# Point mutations in a nanobody against a DUF6265 domain-containing protein

The target was a DUF6265 domain-containing protein from *Janthinobacterium agaricidamnosum*. The binder was a nanobody, a single antibody domain whose three variable loops are called CDR1, CDR2 and CDR3. Every structure and every binding outcome described here was computed from models of the two chains together; none was measured.

Target sequence: MTLLMTLASAALVFAASTSHAAVAAASETESVAKLSWLAGCWHAAGPAPRYEEKWTPASDGSISGTTLGMRDGKYQPFEFAQLRVTEPGQLAYVAKPNGAPPVVFNLLSGGKPNDFTFGNLDNDFPSRIVYHRDNANSLRVSIIGTLKGKFTTVQIPMTRGKCETK

Starting binder sequence: EVQLQASGGGLVQAGGSLRLSCAASRSDVVVLLMGWYRQAPGKQRELVASIGRFGNTNYPDSVKGRFAISRDNAENTVYLQMNSLKPEDTAVYYCNTYVLFEGDFWGQGTQVTVSS

Predicted complex (target, then binder):
Amino acid sequence: MTLLMTLASAALVFAASTSHAAVAAASETESVAKLSWLAGCWHAAGPAPRYEEKWTPASDGSISGTTLGMRDGKYQPFEFAQLRVTEPGQLAYVAKPNGAPPVVFNLLSGGKPNDFTFGNLDNDFPSRIVYHRDNANSLRVSIIGTLKGKFTTVQIPMTRGKCETK
Amino acid sequence: EVQLQASGGGLVQAGGSLRLSCAASRSDVVVLLMGWYRQAPGKQRELVASIGRFGNTNYPDSVKGRFAISRDNAENTVYLQMNSLKPEDTAVYYCNTYVLFEGDFWGQGTQVTVSS
């Protein structure tokens, strides 16, 4: 009698406590965590000029990105973005994250594994940004939209590499 | 090669306004950063304004609040609205693009002359 009552009570209390707090924390972390592989520095494959994306490890529910180009013999940052949850259940690529307003590309559903497609129909170019993980050291970024009246897709193959100082 | 067509320069009285525009020729390029530089006789070329794909802007203090840069990504076109012009703004103005995989391209320049 006493053993059955204690097991049943402990199981119910444990399940209720775990489901409320643990589910909320796991849901938020997992959304951004699916892109944790992006952390580090990625260099565009190809002839030139040199182009780098630098992404932070996940922190406080976001991953921050800086895009740098080689100009006048040094890397210069020219774009900033965040990957974060902007509304419940909505992961987004937030371009101009400190803008008034920011430019938001929402994660689109129905993608293949390792494909993350972010869309903004209010933008002509790009209107979609795709991050595709080929493997631990290989990434393809695609930017898609209408450019001078023409539907355009540009693929940027990238390789993980050393982060450039300063 | 990307060719840049700039227009909108001219002669204007101090306190006046001008609007410069510059379009990239090719439809198959991604322009990451667009900007305007100026060079007065005997001086080094200097940045006037730059703008990224998503509207991040950069201005030196000498023009901040008077000049506004904008871009149309679908048309690969950049604009510079110049207000409250001063004789010190007299220069040749060059548009510049930083093109993915291809690097920097420069326009031929357009003369802006501000009379006192």
């Amino acid at each position: 009698m006493t053993l059955l009552m204690t097991l049943a009570s402990a199981a119910l209390v444990f399940a209720a406590s775990t489901s409320h707090a643990a589910v909320a924390a796991a849901s938020e972390t997992e959304s951004v965590a699916k892109l944790s592989w992006l952390a580090g520095c990625w260099h565009a494959a190809g002839p030139a000029p040199r182009y780098e994306e630098k992404w932070t490890p996940a922190s406080d529910g976001s991953i921050s990105g800086t895009t740098l180009g080689m100009r006048d013999g040094k890397y210069q940052p020219f774009e900033f973005a965040q990957l974060r949850v902007t509304e419940p259940g909505q992961l987004a690529y937030v371009a101009k994250p400190n803008g008034a307003p920011p430019v938001v590309f929402n994660l689109l559903s129905g993608g293949k594994p390792n494909d993350f497609t972010f869309g903004n129909l209010d933008n002509d170019f790009p209107s979609r940004i795709v991050y595709h993980r080929d493997n631990a050291n290989s990434l393809r970024v695609s930017i898609i939209g209408t450019l001078k009246g023409k539907f355009t897709t540009v693929q940027i193959p990238m390789t993980r590499g050393k982060c450039e100082t300063k | 090669e990307v060719q840049l067509q700039a227009s909108g320069g001219g002669l204007v009285q101090a306190g006046g306004s001008l609007r410069l525009s510059c379009a990239a020729s090719r439809s198959d390029v991604v322009v990451l950063l667009m900007g305007w530089y100026r060079q007065a006789p005997g001086k080094q070329r200097e940045l006037v304004a730059s703008i990224g794909r998503f509207g991040n802007t950069n201005y030196p203090d000498s023009v901040k609040g008077r000049f506004a840069i904008s871009r149309d990504n679908a048309e690969n076109t950049v604009y510079l609205q110049m207000n409250s012009l001063k004789p010190e703004d007299t220069a040749v103005y060059y548009c510049n693009t930083y093109v993915l995989f291809e690097g920097d391209f420069w326009g031929q320049g357009t003369q802006v002359t501000v009379s006192s």

Residues were numbered sequentially along each chain. The modelled site lay largely on strands of the target, where Y51, F78, F105, V154 and I156 formed an apolar, partly aromatic surface. Charged residues, among them R71, E79 and K148, lay around it. In the starting design, CDR1 placed V30, L32 and L33 on the apolar surface, CDR2 contributed R53 and F54, and CDR3 contributed Y98, L100, F101 and D104. Each variant was built on the current lead, which at first was this starting design.

## 1. L32I and Y98F

Two mutations were made together: L to I at position 32 in CDR1, and Y to F at position 98 in CDR3. L32 lay against Y51 and F78 of the target. Y98 touched P49, G69, M70, R71 and F78, and its side chain hydrogen-bonded to the backbone of R50 and M70. The paired change was predicted to hurt binding, and the starting design remained the current lead. I32 kept both contacts, whereas F98 kept only G69, R71 and F78. F has no hydroxyl, which probably explains the lost hydrogen bonds, although the two mutations were not separated.

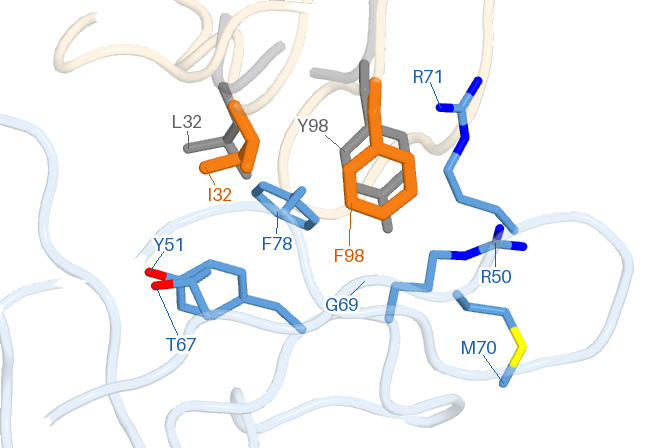
Close-up of L32I and Y98F with target residues including Y51, M70, R71 and F78; the old side chains are gray, the new ones orange and the target's residues blue. Throughout, dashed lines are the polar contacts of just the one model drawn; the description keeps to bonds found in a majority of the models.

## 2. S27N

This variant changed S to N at position 27 in CDR1, where S27 rested against K148 of the target. With S27N, binding was predicted to come out about equal to that of the current lead, which was left unchanged. N27 still met K148. Both side chains are small, polar and uncharged, so the exchange probably altered little.

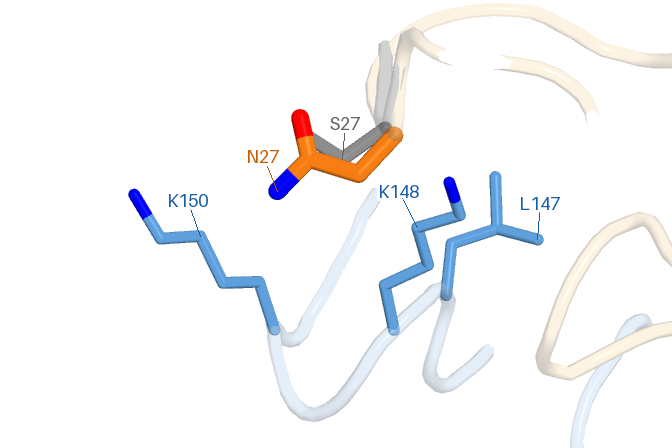
Close-up of S27N with target residues L147, K148 and K150.

## 3. L100D

Here L was changed to D at position 100 in CDR3. L100 sat against Y51 and I156 of the target. After L100D, the binder was predicted to hold on to the target far more loosely than the current lead did, and the mutation was dropped. The model did not place the interface reliably, so no new contacts could be read. A short, acidic side chain was probably a poor replacement for L beside these largely apolar neighbours.

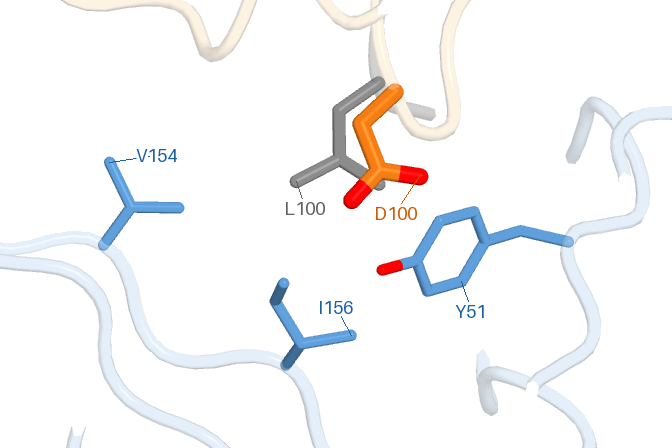
Close-up of L100D, laid onto the earlier design's pose, with target residues Y51, V154 and I156.

## 4. S27E and Y98V

Position 27 was changed from S to E, and position 98 from Y to V. As before, S27 met K148, while Y98 combined broad contact around R71 and F78 with hydrogen bonds to the target's backbone. Together the two changes were predicted to hurt binding, and the current lead stood. E27 still touched K148, but V98 reached only R71. The binder's D104 also lost its salt bridge with R71, despite new contacts to R71 from the binder's L33 and Y37. V has neither the ring nor the hydroxyl of Y, which may account for the contacts lost at position 98; the part played by S27E remained unknown.

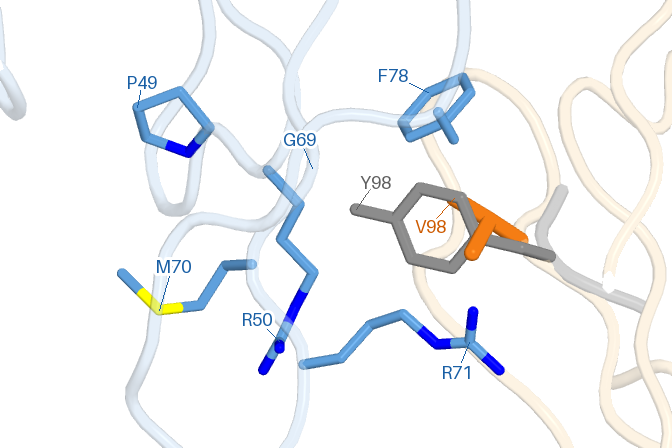
Close-up of Y98V with target residues including P49, M70, R71 and F78.

## 5. V29N and F101Y

This variant paired V to N at position 29 in CDR1 with F to Y at position 101 in CDR3. V29 made only slight contact with L147 of the target, and F101 lay on I156. With V29N and F101Y, binding was predicted to come out weaker than for the current lead, so neither mutation was kept. N29 made no lasting contact. Y101 left I156 for G46 and P47 and hydrogen-bonded through its side chain to the backbone of A45. The added hydroxyl may have favoured that polar partner over apolar I156, but the pair could not be untangled.

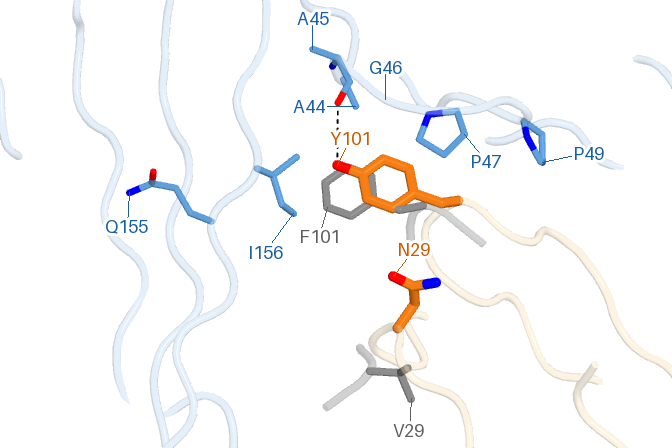
Close-up of V29N and F101Y with target residues including A45, G46, P47 and I156.

## 6. R26V and N56F

The mutations were R to V at position 26 in CDR1 and N to F at position 56 in CDR2. R26 only grazed K148 of the target, and N56 rested on K96. After both changes, the binder was predicted to hold on to the target about as tightly as the current lead did, and the lead was not replaced. V26 still grazed K148, while F56 exchanged K96 for F80, a natural partner for an aromatic ring. The binder's S27 lost its contact with K148, so gains and losses may have balanced.

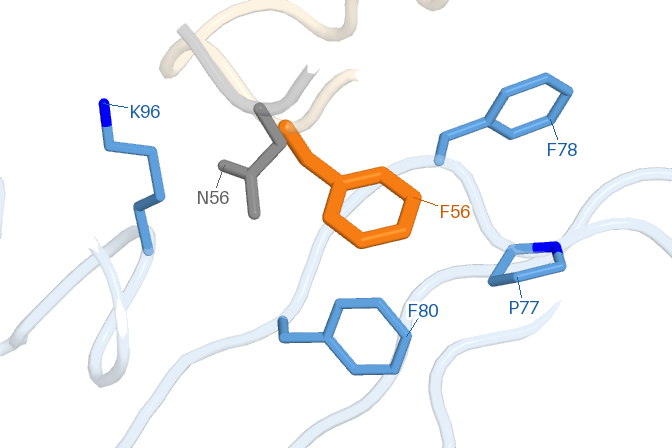
Close-up of N56F with target residues P77, F78, F80 and K96.

## 7. L100Y and D104E

Two CDR3 positions were changed: L to Y at 100 and D to E at 104. L100 touched Y51 and I156 of the target, and D104 formed a salt bridge with R71. The combination was predicted to hurt binding and was not carried forward. Y100 kept both neighbours and added V154. E104 stayed against R71 without the salt bridge, and its side chain hydrogen-bonded to the backbone of D72. Elsewhere, A24, V30 and A74 of the binder each lost a contact. The longer acid at position 104 may have fitted R71 less well, but Y100 could not be excluded as a cause.

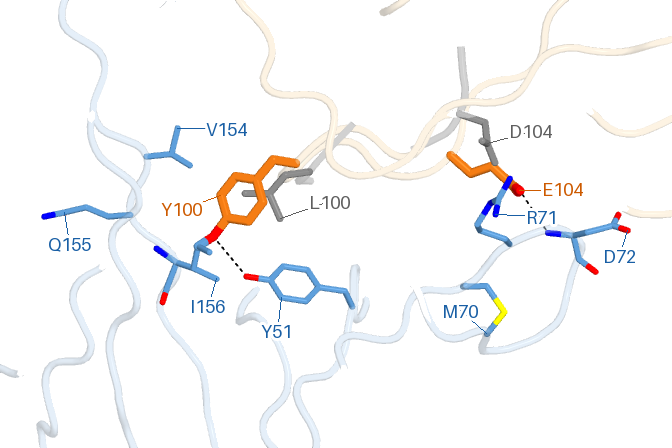
Close-up of L100Y and D104E with target residues including Y51, R71, D72 and I156.

## 8. L100W

Position 100 was changed again, this time from L to W and with no second mutation. The residue replaced was the same L100, in contact with Y51 and I156. With L100W, binding was predicted to come out far weaker than for the current lead, which stayed in place. The interface was not modelled with confidence, so the contacts did not explain the result. The bulk of W may have been hard to accommodate.

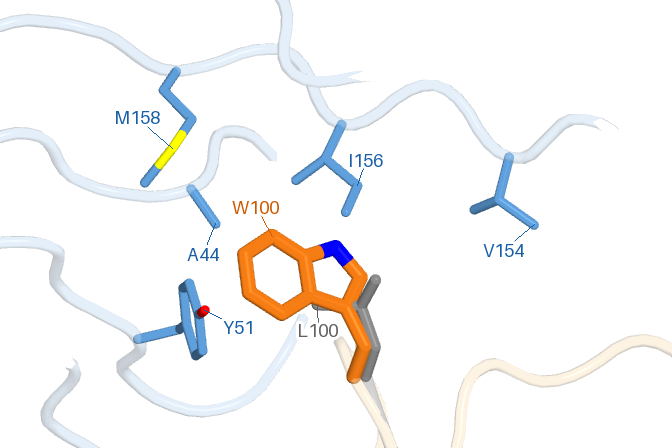
Close-up of L100W with target residues including A44, Y51, V154 and I156.

## 9. Y98E

A single mutation replaced Y with E at position 98, the CDR3 residue that spanned P49 to F78 of the target and hydrogen-bonded to its backbone. After Y98E, the binder was predicted to hold on to the target more loosely than the current lead did, and Y98 was retained. E98 formed a salt bridge with R71 but lost the other contacts. The binder's D104 no longer paired with R71, and L100 lost Y51. The new charge pair probably replaced an existing one without making up for the lost aromatic contact.

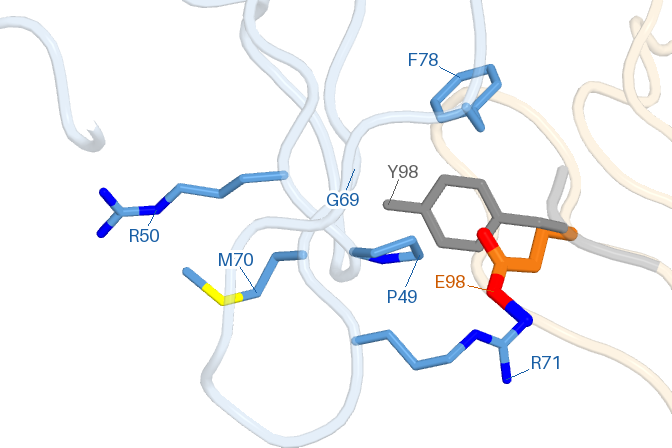
Close-up of Y98E with target residues including P49, M70, R71 and F78.

## 10. L100K

In this variant L was changed to K at position 100, where L100 met Y51 and I156 of the target. The L100K change was predicted to help binding, and it became part of the new current lead. K100 kept both contacts and added a hydrogen bond to Y51. In CDR2, F54 gained P97 and V103 but lost P126, while N56 moved from K96 to P97. K has a long, partly apolar chain ending in a charged group, which probably let it keep the old contacts and add a polar one.

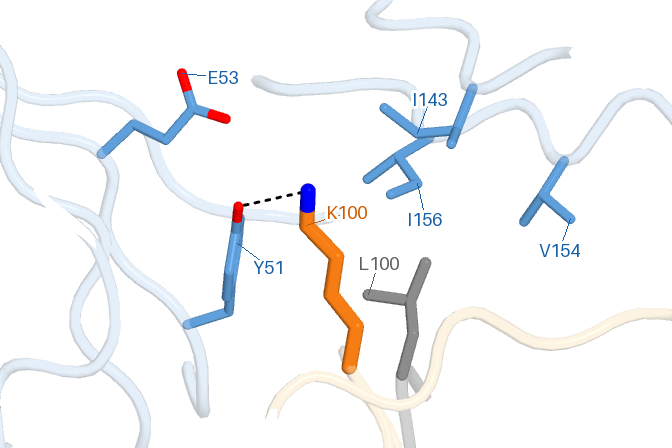
Close-up of L100K with target residues including Y51, E53, V154 and I156.

## 11. R53L and E102G

On the lead carrying K100, R was changed to L at position 53 in CDR2 and E to G at position 102 in CDR3. R53 formed a salt bridge with E79 of the target, whereas E102 had no lasting contact. With R53L and E102G, binding was predicted to come out weaker than for the current lead, and both were set aside. L53 touched P126 and I143 and hydrogen-bonded to E79 through its own backbone, and G102 remained without contact. F54 lost P97 and V103 but regained P126. Uncharged L could not preserve the salt bridge, although the effect of E102G was not isolated.

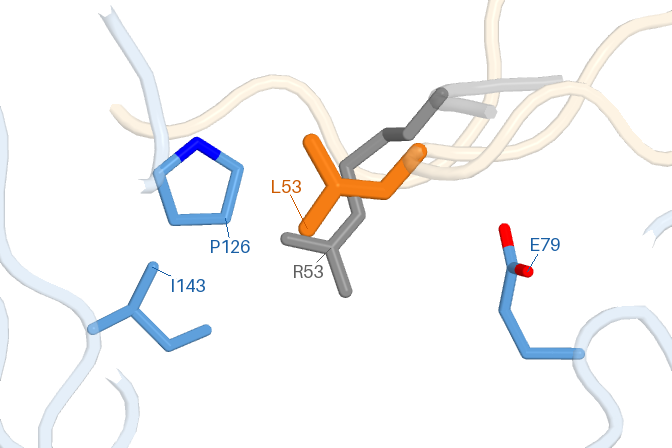
Close-up of R53L with target residues E79, P126 and I143.

## 12. F54M

F was changed to M at position 54 in CDR2. In the current lead, F54 lay among E79, A95, P97, V103 and F105 of the target. After F54M, the binder was predicted to hold on to the target far more loosely than the current lead did, so F54 was kept. No reliable interface was modelled. M is apolar but not aromatic, which suggested that the ring itself mattered here.

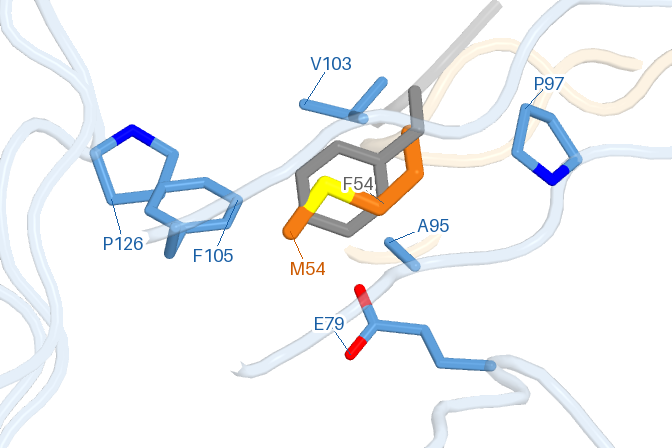
Close-up of F54M with target residues including E79, A95, V103 and F105.

## 13. V29K and R53A

The paired mutations were V to K at position 29 and R to A at position 53. V29 made slight contact with F125, L147 and V154 of the target, and R53 held its salt bridge with E79. The pair was predicted to hurt binding badly, and the lead was unchanged. The modelled placement was too uncertain to show new contacts. A charged K among apolar neighbours was a plausible cause, but so was the loss of R53.

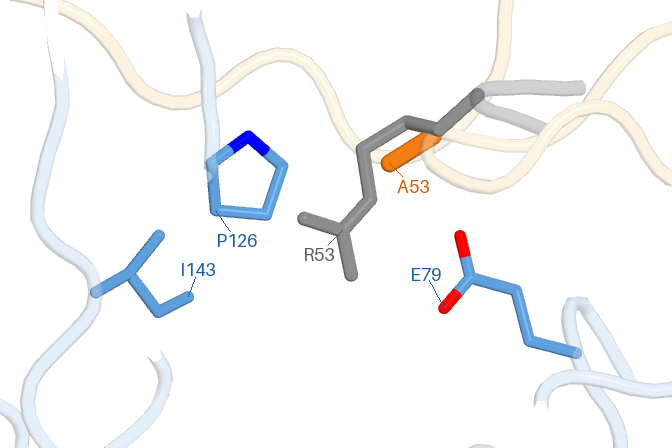
Close-up of R53A with target residues E79, P126 and I143.

## 14. D28Y

D was changed to Y at position 28 in CDR1, where D28 came only lightly against L147 and V154 of the target. With D28Y, binding was predicted to come out far weaker than for the current lead, and D28 was retained. The interface could not be placed with confidence, and D28's slight contacts did not explain so large a loss.

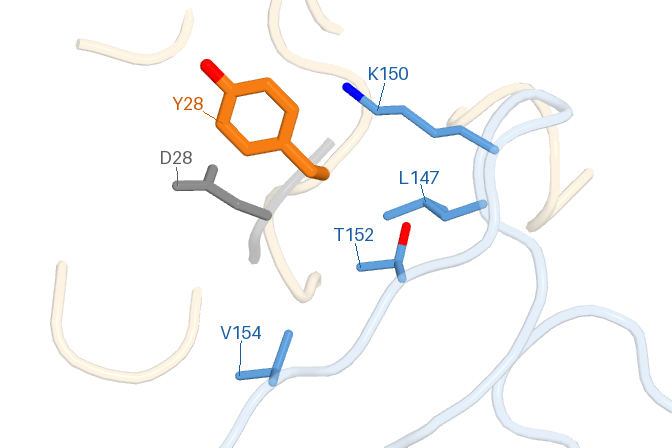
Close-up of D28Y with target residues L147, K150, T152 and V154.

## 15. R26W and R53Y

This variant combined R to W at position 26 with R to Y at position 53. R26 brushed K148 of the target, and R53 was paired with E79. After both changes, the binder was predicted to hold on to the target far more loosely than the current lead did, and neither was adopted. No dependable pose emerged. Y could not replace the charge of R opposite E79, but the contribution of R26W was unresolved.

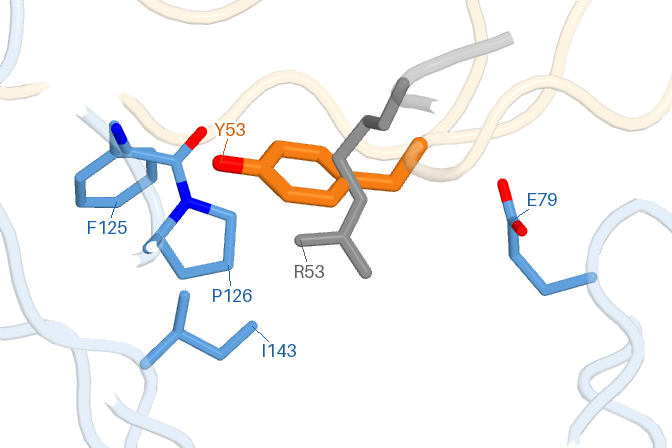
Close-up of R53Y with target residues E79, F125, P126 and I143.

## 16. V29T

V was changed to T at position 29, again the CDR1 residue in slight contact with F125, L147 and V154 of the target. The V29T change was predicted to hurt binding severely, and V29 stayed in the lead. The model gave no trustworthy interface. T is close to V in size but more polar, which may have suited this apolar spot poorly, though such light contacts hardly accounted for the size of the effect.

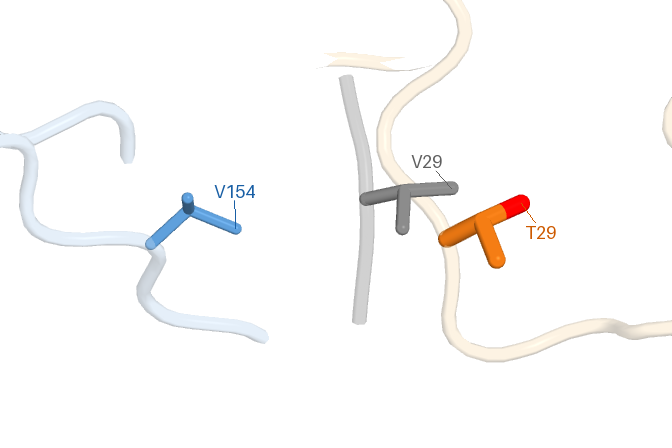
Close-up of V29T with target residue V154.

## 17. G52K and R53L

Two neighbouring CDR2 positions were changed, G to K at 52 and R to L at 53. G52 had no lasting contact with the target, and R53 formed the salt bridge with E79. With G52K and R53L, binding was predicted to come out far stronger than for the current lead, and both mutations were carried forward. The side chain of K52 hydrogen-bonded to the backbone of P77 and lay against F78, while L53 only skimmed E79 and P126. F54 regained P126 but lost P97. The reach of K probably supplied contacts that G could not, although G52K was never tested alone.

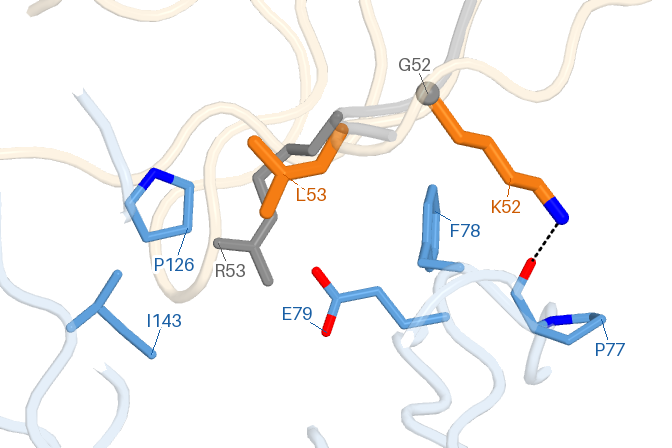
Close-up of G52K and R53L with target residues including P77, F78, E79 and P126.

## The best design

The last variant was the overall best, and its binding was predicted to be far stronger than that of the starting design. It differed from the start by G52K, R53L and L100K, and its interface was modelled with confidence.

Final binder sequence: EVQLQASGGGLVQAGGSLRLSCAASRSDVVVLLMGWYRQAPGKQRELVASIKLFGNTNYPDSVKGRFAISRDNAENTVYLQMNSLKPEDTAVYYCNTYVKFEGDFWGQGTQVTVSS

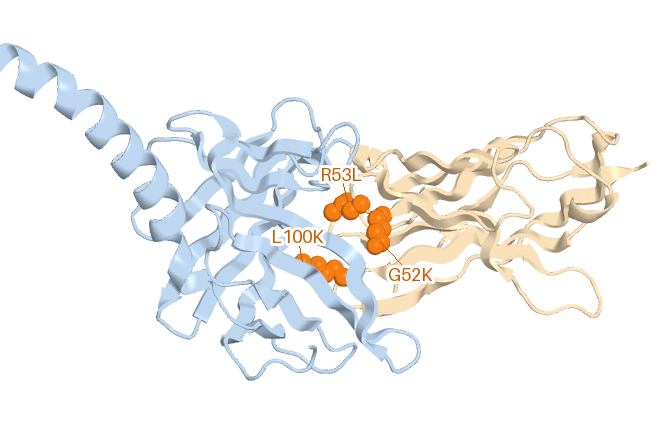
The whole final complex, with the target pale blue, the binder pale orange and the side chains that differ from the start shown as orange spheres.

## What this target wants from a binder

The predictions favoured an apolar, partly aromatic core with a few well-placed polar groups. In CDR1, V30, L32 and L33 covered apolar target residues, including F78. V was also favoured at position 29: T alone was predicted to be far worse, and N and K fared poorly in pairs. D28 was best left in place, whereas position 27 tolerated N.

In CDR2, the predictions favoured an aromatic F at position 54, against A95, V103, F105 and P126. K52 together with L53 was the strongest combination found. L53 did poorly when paired with E102G instead, so it should not be assumed to help by itself.

In CDR3, Y98 offered both a ring and a hydroxyl, and F, V and E all fared worse there, the first two in pairs. Position 100 favoured a long K beside Y51; D and W were predicted to be far worse. F101 suited Y51 and I156, and D104 paired with R71, although it also lay near the like charge of D72. Changes at both positions were tested only in pairs, so the case for keeping them was weaker.

The predictions therefore advised against acidic side chains at positions 98 and 100, polar ones at position 29, and loss of the aromatic ring at position 54.